Scientist: How does a nanobody grip a site made largely of loops, where aromatic and aliphatic side chains lie among charges of both signs? The target is a transposase Tnp1/En/Spm-like domain-containing protein from Coptis chinensis.

Target sequence: MSQGRMPMADVESPRVLVTLPVVNEYIGKECDLHGGWPLRVVARGIVQDIDPNTEFGNRRLEEGNFKVHVNVVYDGVFVLPLPHDDWRSKLGEVAQGSVIWPKELLML

Starting nanobody: QVQLQESGGGLVQPGGSLRLSCAASGSISSIYAMGWYRQPPGKQREWVATIFFIGIIRYADSVKGRFAISRDNAKNTVYLQMNDLKPEDTAVYYCNARADSSASWGQGTQVTVSS

Here is the predicted structure of the unmutated complex.
């Protein structure tokens, strides 16, 4: 039984590109954003994007990082781990906006 | 305040290797991540690698597989091992430390990759 292991040698006409939807368990989910040493919850948000090639600010997300829309900030002076356009940005400065966060520090 | 001292930059031929070091001193107890950024000639500073003190490591795609970041906890020092260097890796490399409510930068160390 080869469910999910399909031949991908499709050489059909490129007139219409049909992209199969990627099943993604993360996008749209609420999450706790963890940070600091010792580790603690510093914000809550919703996962917006997981594609490493997505551009945001002056960079791409890169592998292992998610774009997260921040709904609630618990620690407004917390320095962002992966700043997107200002390496000195603090979490309180991006409230109601998005941040880049390592996926391992998101608790869904 | 946190003070950061980089070392290990220099001139190297394409395909060569360098190891950068960054020692942290001062008020270091709340540092949760350290990393490297670089500023190529005439370009904006760009992120290179970050090591989170809980053990997570991240790299920019342009250096993944060639560079390795590591940390010596006892010495409060992070390293950037740079292998298979290319001319486009030429830049001033800056160490960065991210504490709960502040970020600190080193003075930078020049890396030049040239024949």
């Amino acid at each position: 039984m080869s469910q999910g292991r399909m031949p991908m040698a499709d050489v059909e006409s490129p007139r219409v590109l049909v992209t199969l939807p990627v099943v993604n368990e993360y996008i749209g989910k609420e999450c706790d954003l963890h940070g600091g040493w010792p580790l603690r919850v510093v914000a809550r948000g919703i996962v917006q994007d997981i594609d490493p090639n997505t551009e945001f600010g002056n960079r791409r997300l890169e592998e292992g990082n998610f774009k997260v829309h921040v709904n609630v900030v618990y620690d407004g002076v917390f320095v962002l781990p992966l700043p997107h356009d200002d390496w000195r940005s603090k979490l309180g400065e991006v409230a109601q906006g998005s941040v880049i966060w390592p996926k391992e520090l998101l608790m869904l | 305040q946190v003070q950061l001292q980089e070392s290990g930059g220099g001139l190297v031929q394409p395909g060569g290797s360098l190891r950068l070091s960054c020692a942290a001193s001062g008020s270091i107890s709340s540092i949760y991540a350290m990393g490297w950024y670089r500023q190529p000639p005439g370009k904006q500073r760009e992120w290179v690698a970050t090591i989170f003190f809980i053990g997570i490591i991240r790299y920019a795609d342009s250096v993944k597989g060639r560079f390795a970041i590591s940390r010596d906890n006892a010495k409060n020092t992070v390293y950037l091992q740079m292998n298979d260097l290319k001319p486009e890796d030429t830049a001033v490399y800056y160490c960065n430390a991210r504490a709960d409510s502040s970020a600190s930068w080193g003075q930078g160390t020049q890396v030049t990759v040239s024949s």

Colleague: It has to cover nonpolar surface while satisfying the polar groups nearby. All structures and binding outcomes here are computed predictions, not assay measurements. Numbering runs sequentially along each chain, without an antibody scheme.

At the start, the binder's CDR1 sets Y32 against target G36, W37, F78 and P81. CDR2 covers target W37, P81, P102 and L105 and reaches E104, while CDR3 runs alongside target V79. From the framework, W47 meets target R59, E62 and L82, and D61 forms a salt bridge with target R60. Each variant is made from, and compared with, the best design so far, which we call the template.

Scientist: What does S29W do in CDR1?

Colleague: Predicted binding is essentially unchanged, so the template stays. Serine and tryptophan both only graze target W37, and the large ring seems to find little to cover.

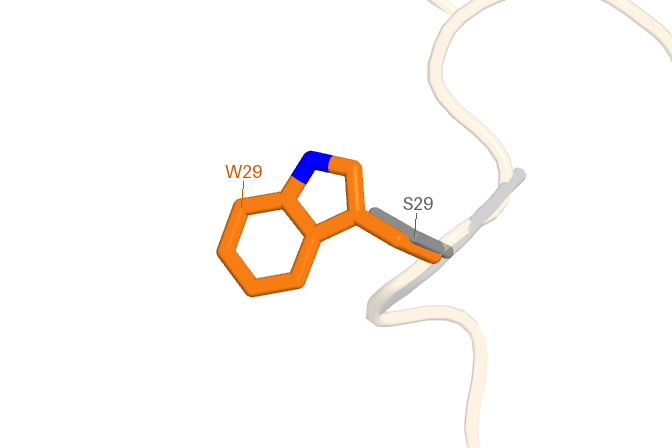
S29W is shown with the old side chain gray and the new one orange; target residues, blue in close-ups, are too distant to appear here. Each close-up shows one of several predicted models, with close polar atoms joined by dashes; the text follows the consensus of the predictions, so the two can differ.

Scientist: And I56S, in CDR2?

Colleague: The variant ranks lower. Isoleucine lies against target E104 and L105. Serine keeps the E104 contact and adds a hydrogen bond to it, but loses L105, while binder Y32 loses its hold on target V79 and P81. The new bond apparently does not repay the lost packing.

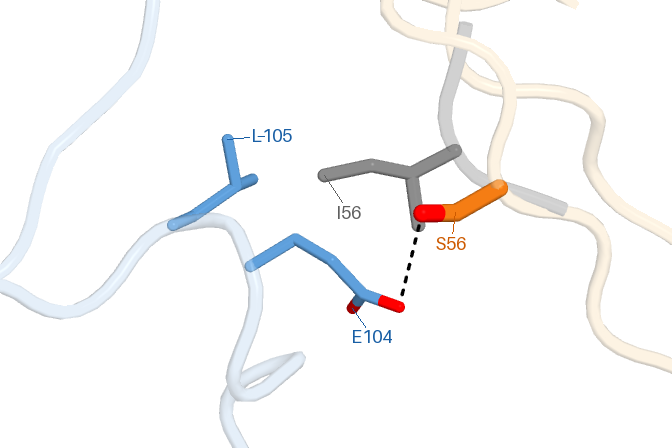
I56S is shown with target E104 and L105.

Scientist: What about two CDR2 mutations together, F52M/R58H?

Colleague: Predicted binding is sharply reduced. In the template, F52 rests on target P81, L82, P102 and L105, while R58 hydrogen-bonds to target N65 and the G64 backbone and forms a salt bridge with E104. Methionine lacks the flat ring, and histidine is shorter than arginine and mostly neutral. Either could matter, but the variant cannot be placed reliably, and the two effects cannot be separated.

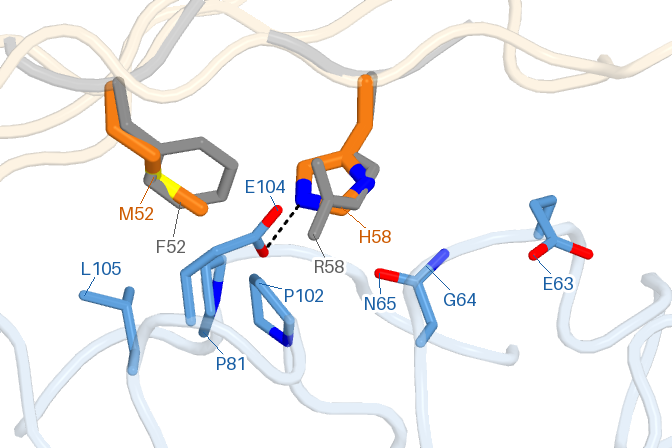
F52M/R58H is shown with target E63, G64, N65, P81, P102, E104 and L105.

Scientist: How does A103P fare in CDR3?

Colleague: It is predicted to weaken binding. Alanine only brushes target V79, yet with proline the binding geometry becomes uncertain. Proline restricts the backbone and removes its amide hydrogen, so it may disturb the loop's shape.

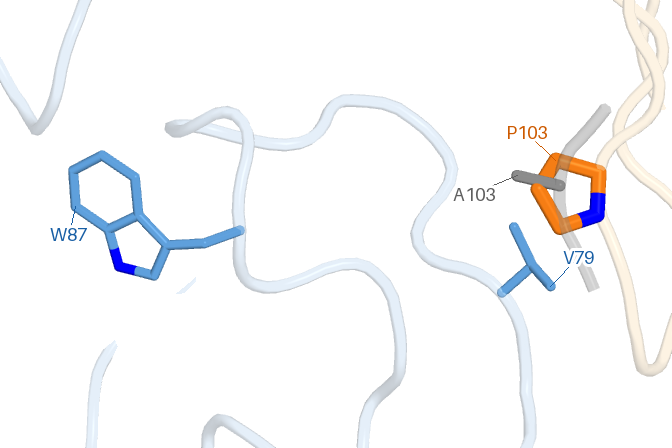
A103P is shown with target V79 and W87.

Scientist: And next door, S102F?

Colleague: It ranks about level with the template and is not kept. Like serine, phenylalanine hardly reaches target V79, so its added nonpolar surface appears to go unused.

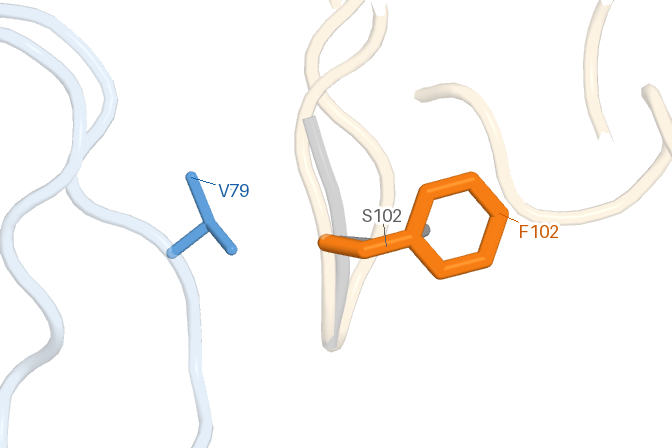
S102F is shown with target V79.

Scientist: What happens with F53N/D100N, spanning CDR2 and CDR3?

Colleague: The modelled interface improves, and this becomes the template. N53 still lies against target W37, as phenylalanine does. Binder position 100 gives up a salt bridge with target R40 and gains a hydrogen bond to the W37 backbone, while keeping its backbone pairing with V79. A neutral amide, able to donate as well as accept hydrogen bonds, may suit this spot, though this pair alone cannot show which mutation helps.

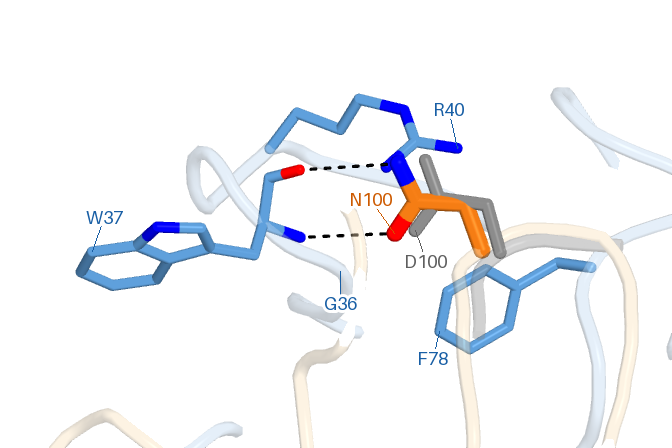
D100N is shown with target G36, W37, R40 and F78.

Scientist: What does G55F do in CDR2?

Colleague: Predicted binding stays about the same, and glycine remains. It has no stable target contact, whereas phenylalanine meets M8, A9, V11 and E12 near the target's N-terminus. Meanwhile binder Y32 loses target W37 and binder F52 loses target L105, so gains at the edge may be offset at the centre.

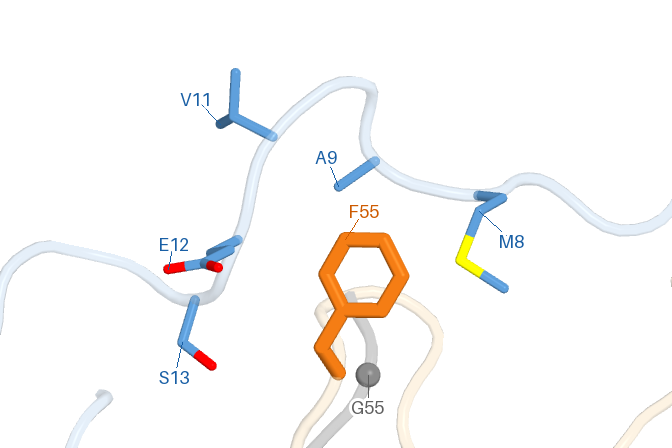
G55F is shown with target M8, A9, V11, E12 and S13, with the old binder laid onto the new pose.

Scientist: And N100K in CDR3?

Colleague: This is expected to be a much weaker binder. Asparagine bonds to the backbone of target W37 and V79, but the lysine variant has no dependable placement. A long, positive side chain near target R40 may be unfavorable, though no contacts are available to confirm that.

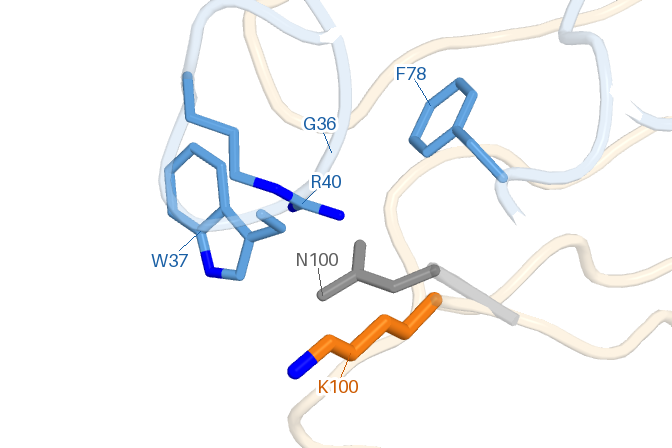
N100K is shown with target G36, W37, R40 and F78.

Scientist: What about T50L, at the start of CDR2?

Colleague: It is predicted to strengthen binding and joins the template. Threonine makes no consistent contact, while leucine just reaches target P81 and L82. Binder R98 loses its contact with target P83. A longer nonpolar side chain plausibly suits the proline and leucine opposite, although such light contact is only a partial explanation.

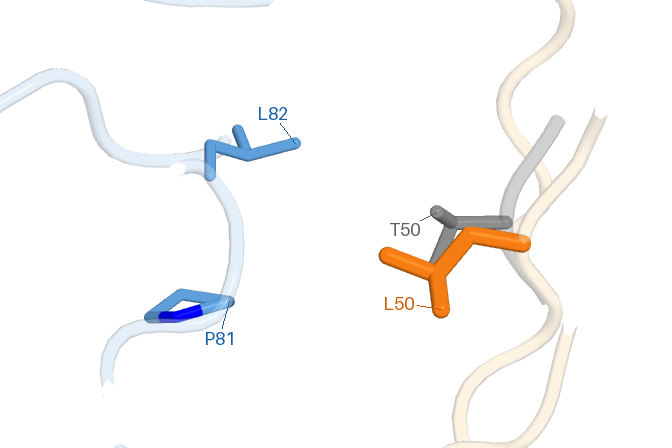
T50L is shown with target P81 and L82.

Scientist: Suppose both positions change, in L50A/N100M?

Colleague: The modelled interface deteriorates greatly. Alanine falls short of target P81 and L82. Methionine keeps the backbone pairing with target V79 and leans on G36 and R40, but the hydrogen bond to W37 is gone. Either loss, or both, could be responsible.

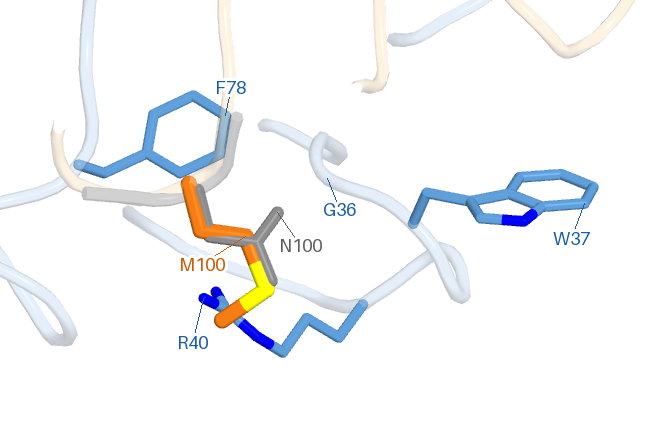
N100M is shown with target G36, W37, R40 and F78.

Scientist: How does I54V/R58Y fare in CDR2?

Colleague: It ranks lower. I54 touches target W37 and L105, whereas the smaller valine meets L39 instead. Tyrosine keeps a hydrogen bond to target N65 and rests on P102, but lacks arginine's bond to the G64 backbone and its salt bridge with E104. Packing and charge pairing change together, so neither mutation can take the blame alone.

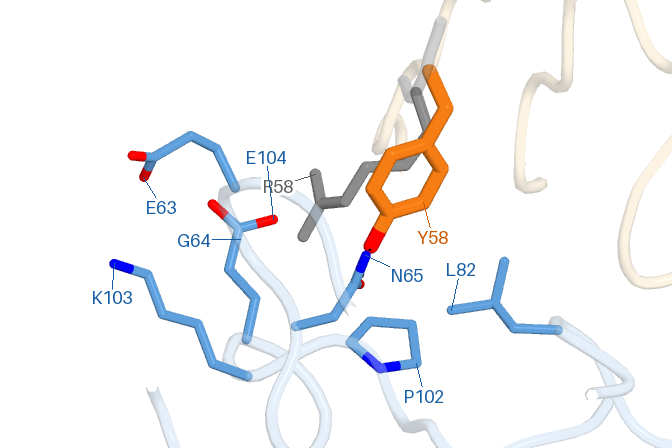
R58Y is shown with target residues including G64, N65, P102 and E104.

Scientist: What does G55F do now that the template carries L50?

Colleague: Here predicted binding is reduced. Neither glycine nor phenylalanine holds a target contact, which casts doubt on the earlier reach to the N-terminus. The contacts do not explain the drop, but the ring brings no predicted benefit in either background.

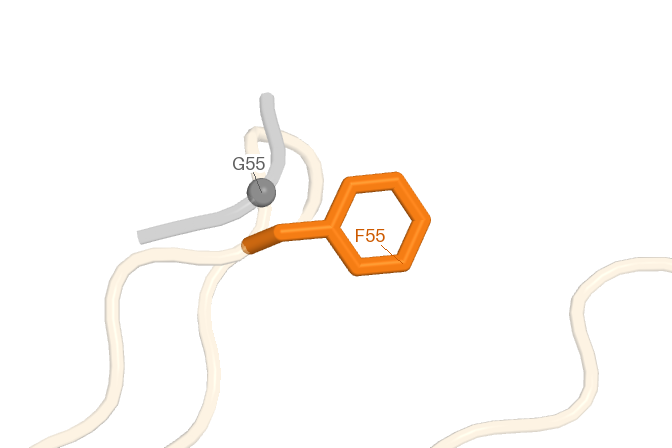
G55F is shown with no target residue near enough to draw.

Scientist: And its neighbour, I56N?

Colleague: That is predicted to weaken binding severely. Like serine, asparagine touches and hydrogen-bonds to target E104 while losing L105. Binder I54 also shifts from target W37 to L39. Both polar replacements fare poorly, which suggests that nonpolar contact with L105 matters more here than a bond to the glutamate.

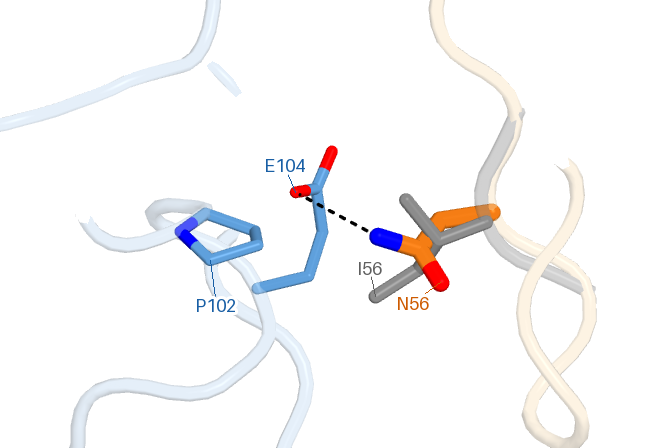
I56N is shown with target P102 and E104, with the old binder laid onto the new pose.

Scientist: What about Y32S/Y59F, in CDR1 and CDR2?

Colleague: The variant ranks far lower. Serine keeps target G36 and W37 but loses tyrosine's contacts with F78 and P81 and its hydrogen bond to the V79 backbone. Binder N100 loses both its hydrogen bonds too. Position 59 only skims target E62 with either ring. The contacts point toward Y32S as the likelier cause, although it is not tested alone.

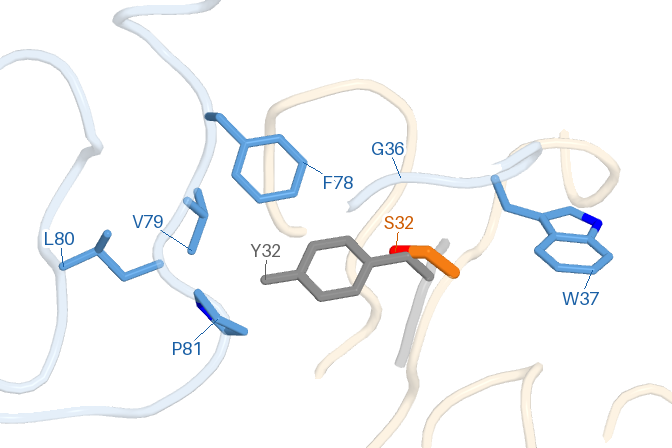
Y32S is shown with target G36, W37, F78, V79, L80 and P81.

Scientist: What if N100D restores the starting residue in CDR3?

Colleague: The result is expected to be a weaker binder. Aspartate keeps the bonds to the backbone of target W37 and V79, regains the R40 salt bridge and touches F78, so the contacts do not account for it. One possibility is that stripping water from a carboxylate costs more than the salt bridge returns. This single mutation does support a role for N100 in the earlier paired gain.

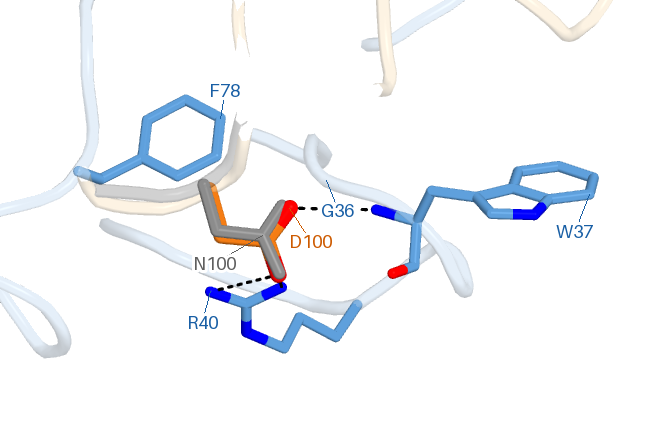
N100D is shown with target G36, W37, R40 and F78.

Scientist: And A99P, just before it?

Colleague: Predicted binding is greatly reduced. Alanine has only a glancing contact with target V79, and the proline variant yields no trustworthy arrangement of the complex. Proline may distort the stretch of backbone that binder N100 uses to pair with V79.

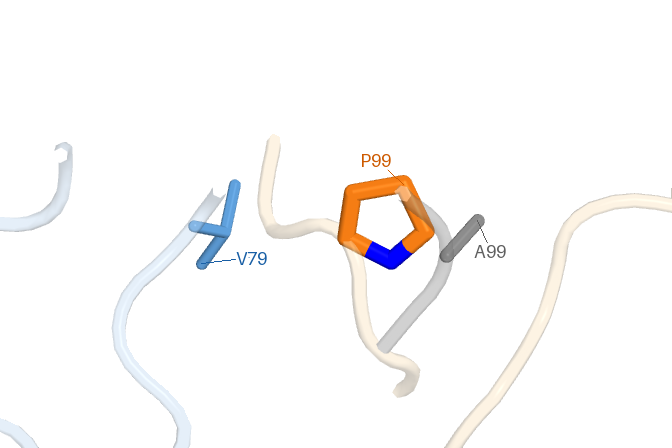
A99P is shown with target V79.

Scientist: How about I31L in CDR1?

Colleague: The ranking hardly moves, and the template keeps isoleucine. Both isomers sit at the fringe of target W37, where the position of a branch probably matters little.

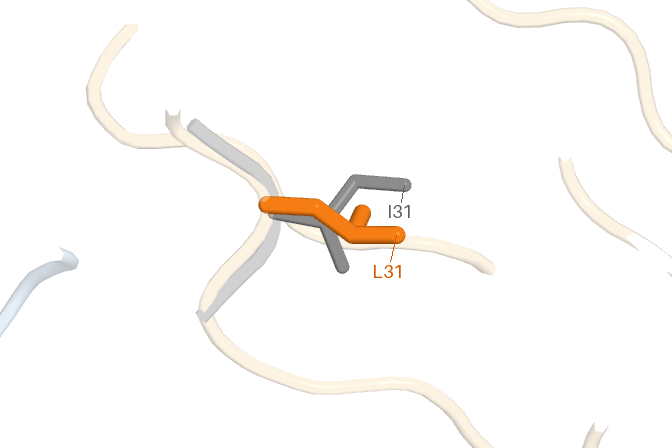
I31L is shown with no target residue near enough to draw.

Scientist: What does A103Q do in CDR3?

Colleague: Predicted binding is about unchanged, so alanine stays. Glutamine settles against target V79, which alanine scarcely reaches, without a clear benefit. That tolerance suggests that proline's problem at this position concerns the backbone more than size.

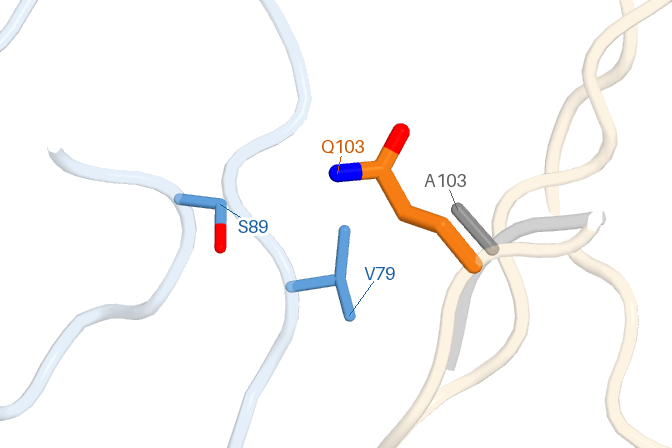
A103Q is shown with target V79 and S89.

Scientist: And R98K, in the same loop?

Colleague: The variant ranks higher and becomes the template. Arginine in the preceding template and lysine here both lie against target V79 and P81, so the contacts leave the gain unexplained. Lysine keeps the charge and an aliphatic stem, and its smaller tip may be easier to accommodate.

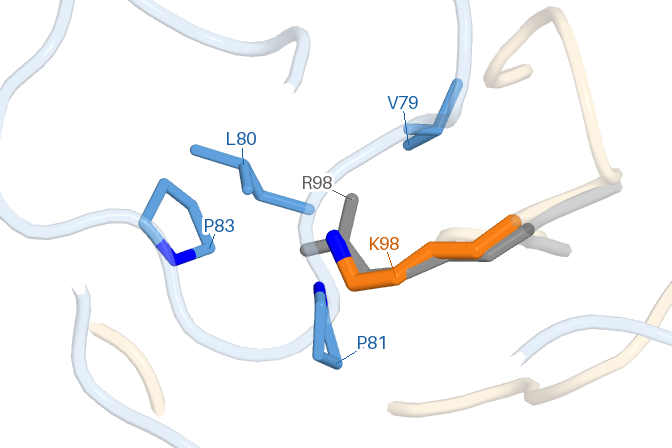
R98K is shown with target V79, L80, P81 and P83.

Scientist: Which design comes out best overall?

Colleague: The one carrying T50L/F53N/R98K/D100N. It ranks far above the start, and its interface is modelled with confidence, with binder L50 now resting on target P81 and L82.

Final nanobody: QVQLQESGGGLVQPGGSLRLSCAASGSISSIYAMGWYRQPPGKQREWVALIFNIGIIRYADSVKGRFAISRDNAKNTVYLQMNDLKPEDTAVYYCNAKANSSASWGQGTQVTVSS

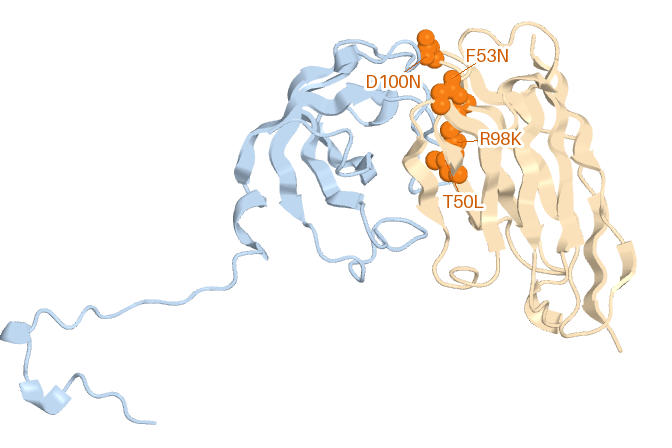
The whole final complex is shown with the target pale blue, the binder pale orange and the side chains that differ from the start as orange spheres.

Scientist: So what does this target want from a binder?

Colleague: The predictions favor nonpolar cover over target W37, P81 and L105, together with hydrogen bonds to the target's backbone. On the binder, that means tyrosine at 32, whose ring packs while the residue bonds to target V79, along with leucine at 50 and isoleucine at 56. They also favor keeping aromatic F52, aliphatic I54 and the long, positive R58 that reaches target E104, although the evidence for these three and for Y32 comes from paired mutations. In CDR3, asparagine is preferred at 100 and lysine over arginine at 98. Framework W47 and D61 contribute contacts but are untested.

The predictions argue against small polar residues at binder position 56, either charge at 100, and proline at 99 or 103. Extra bulk at 29, 55, 102 or 103 brings no predicted gain. An added hydrogen bond or salt bridge is no guarantee of a higher ranking, so each should be weighed against the packing it replaces and the water it displaces.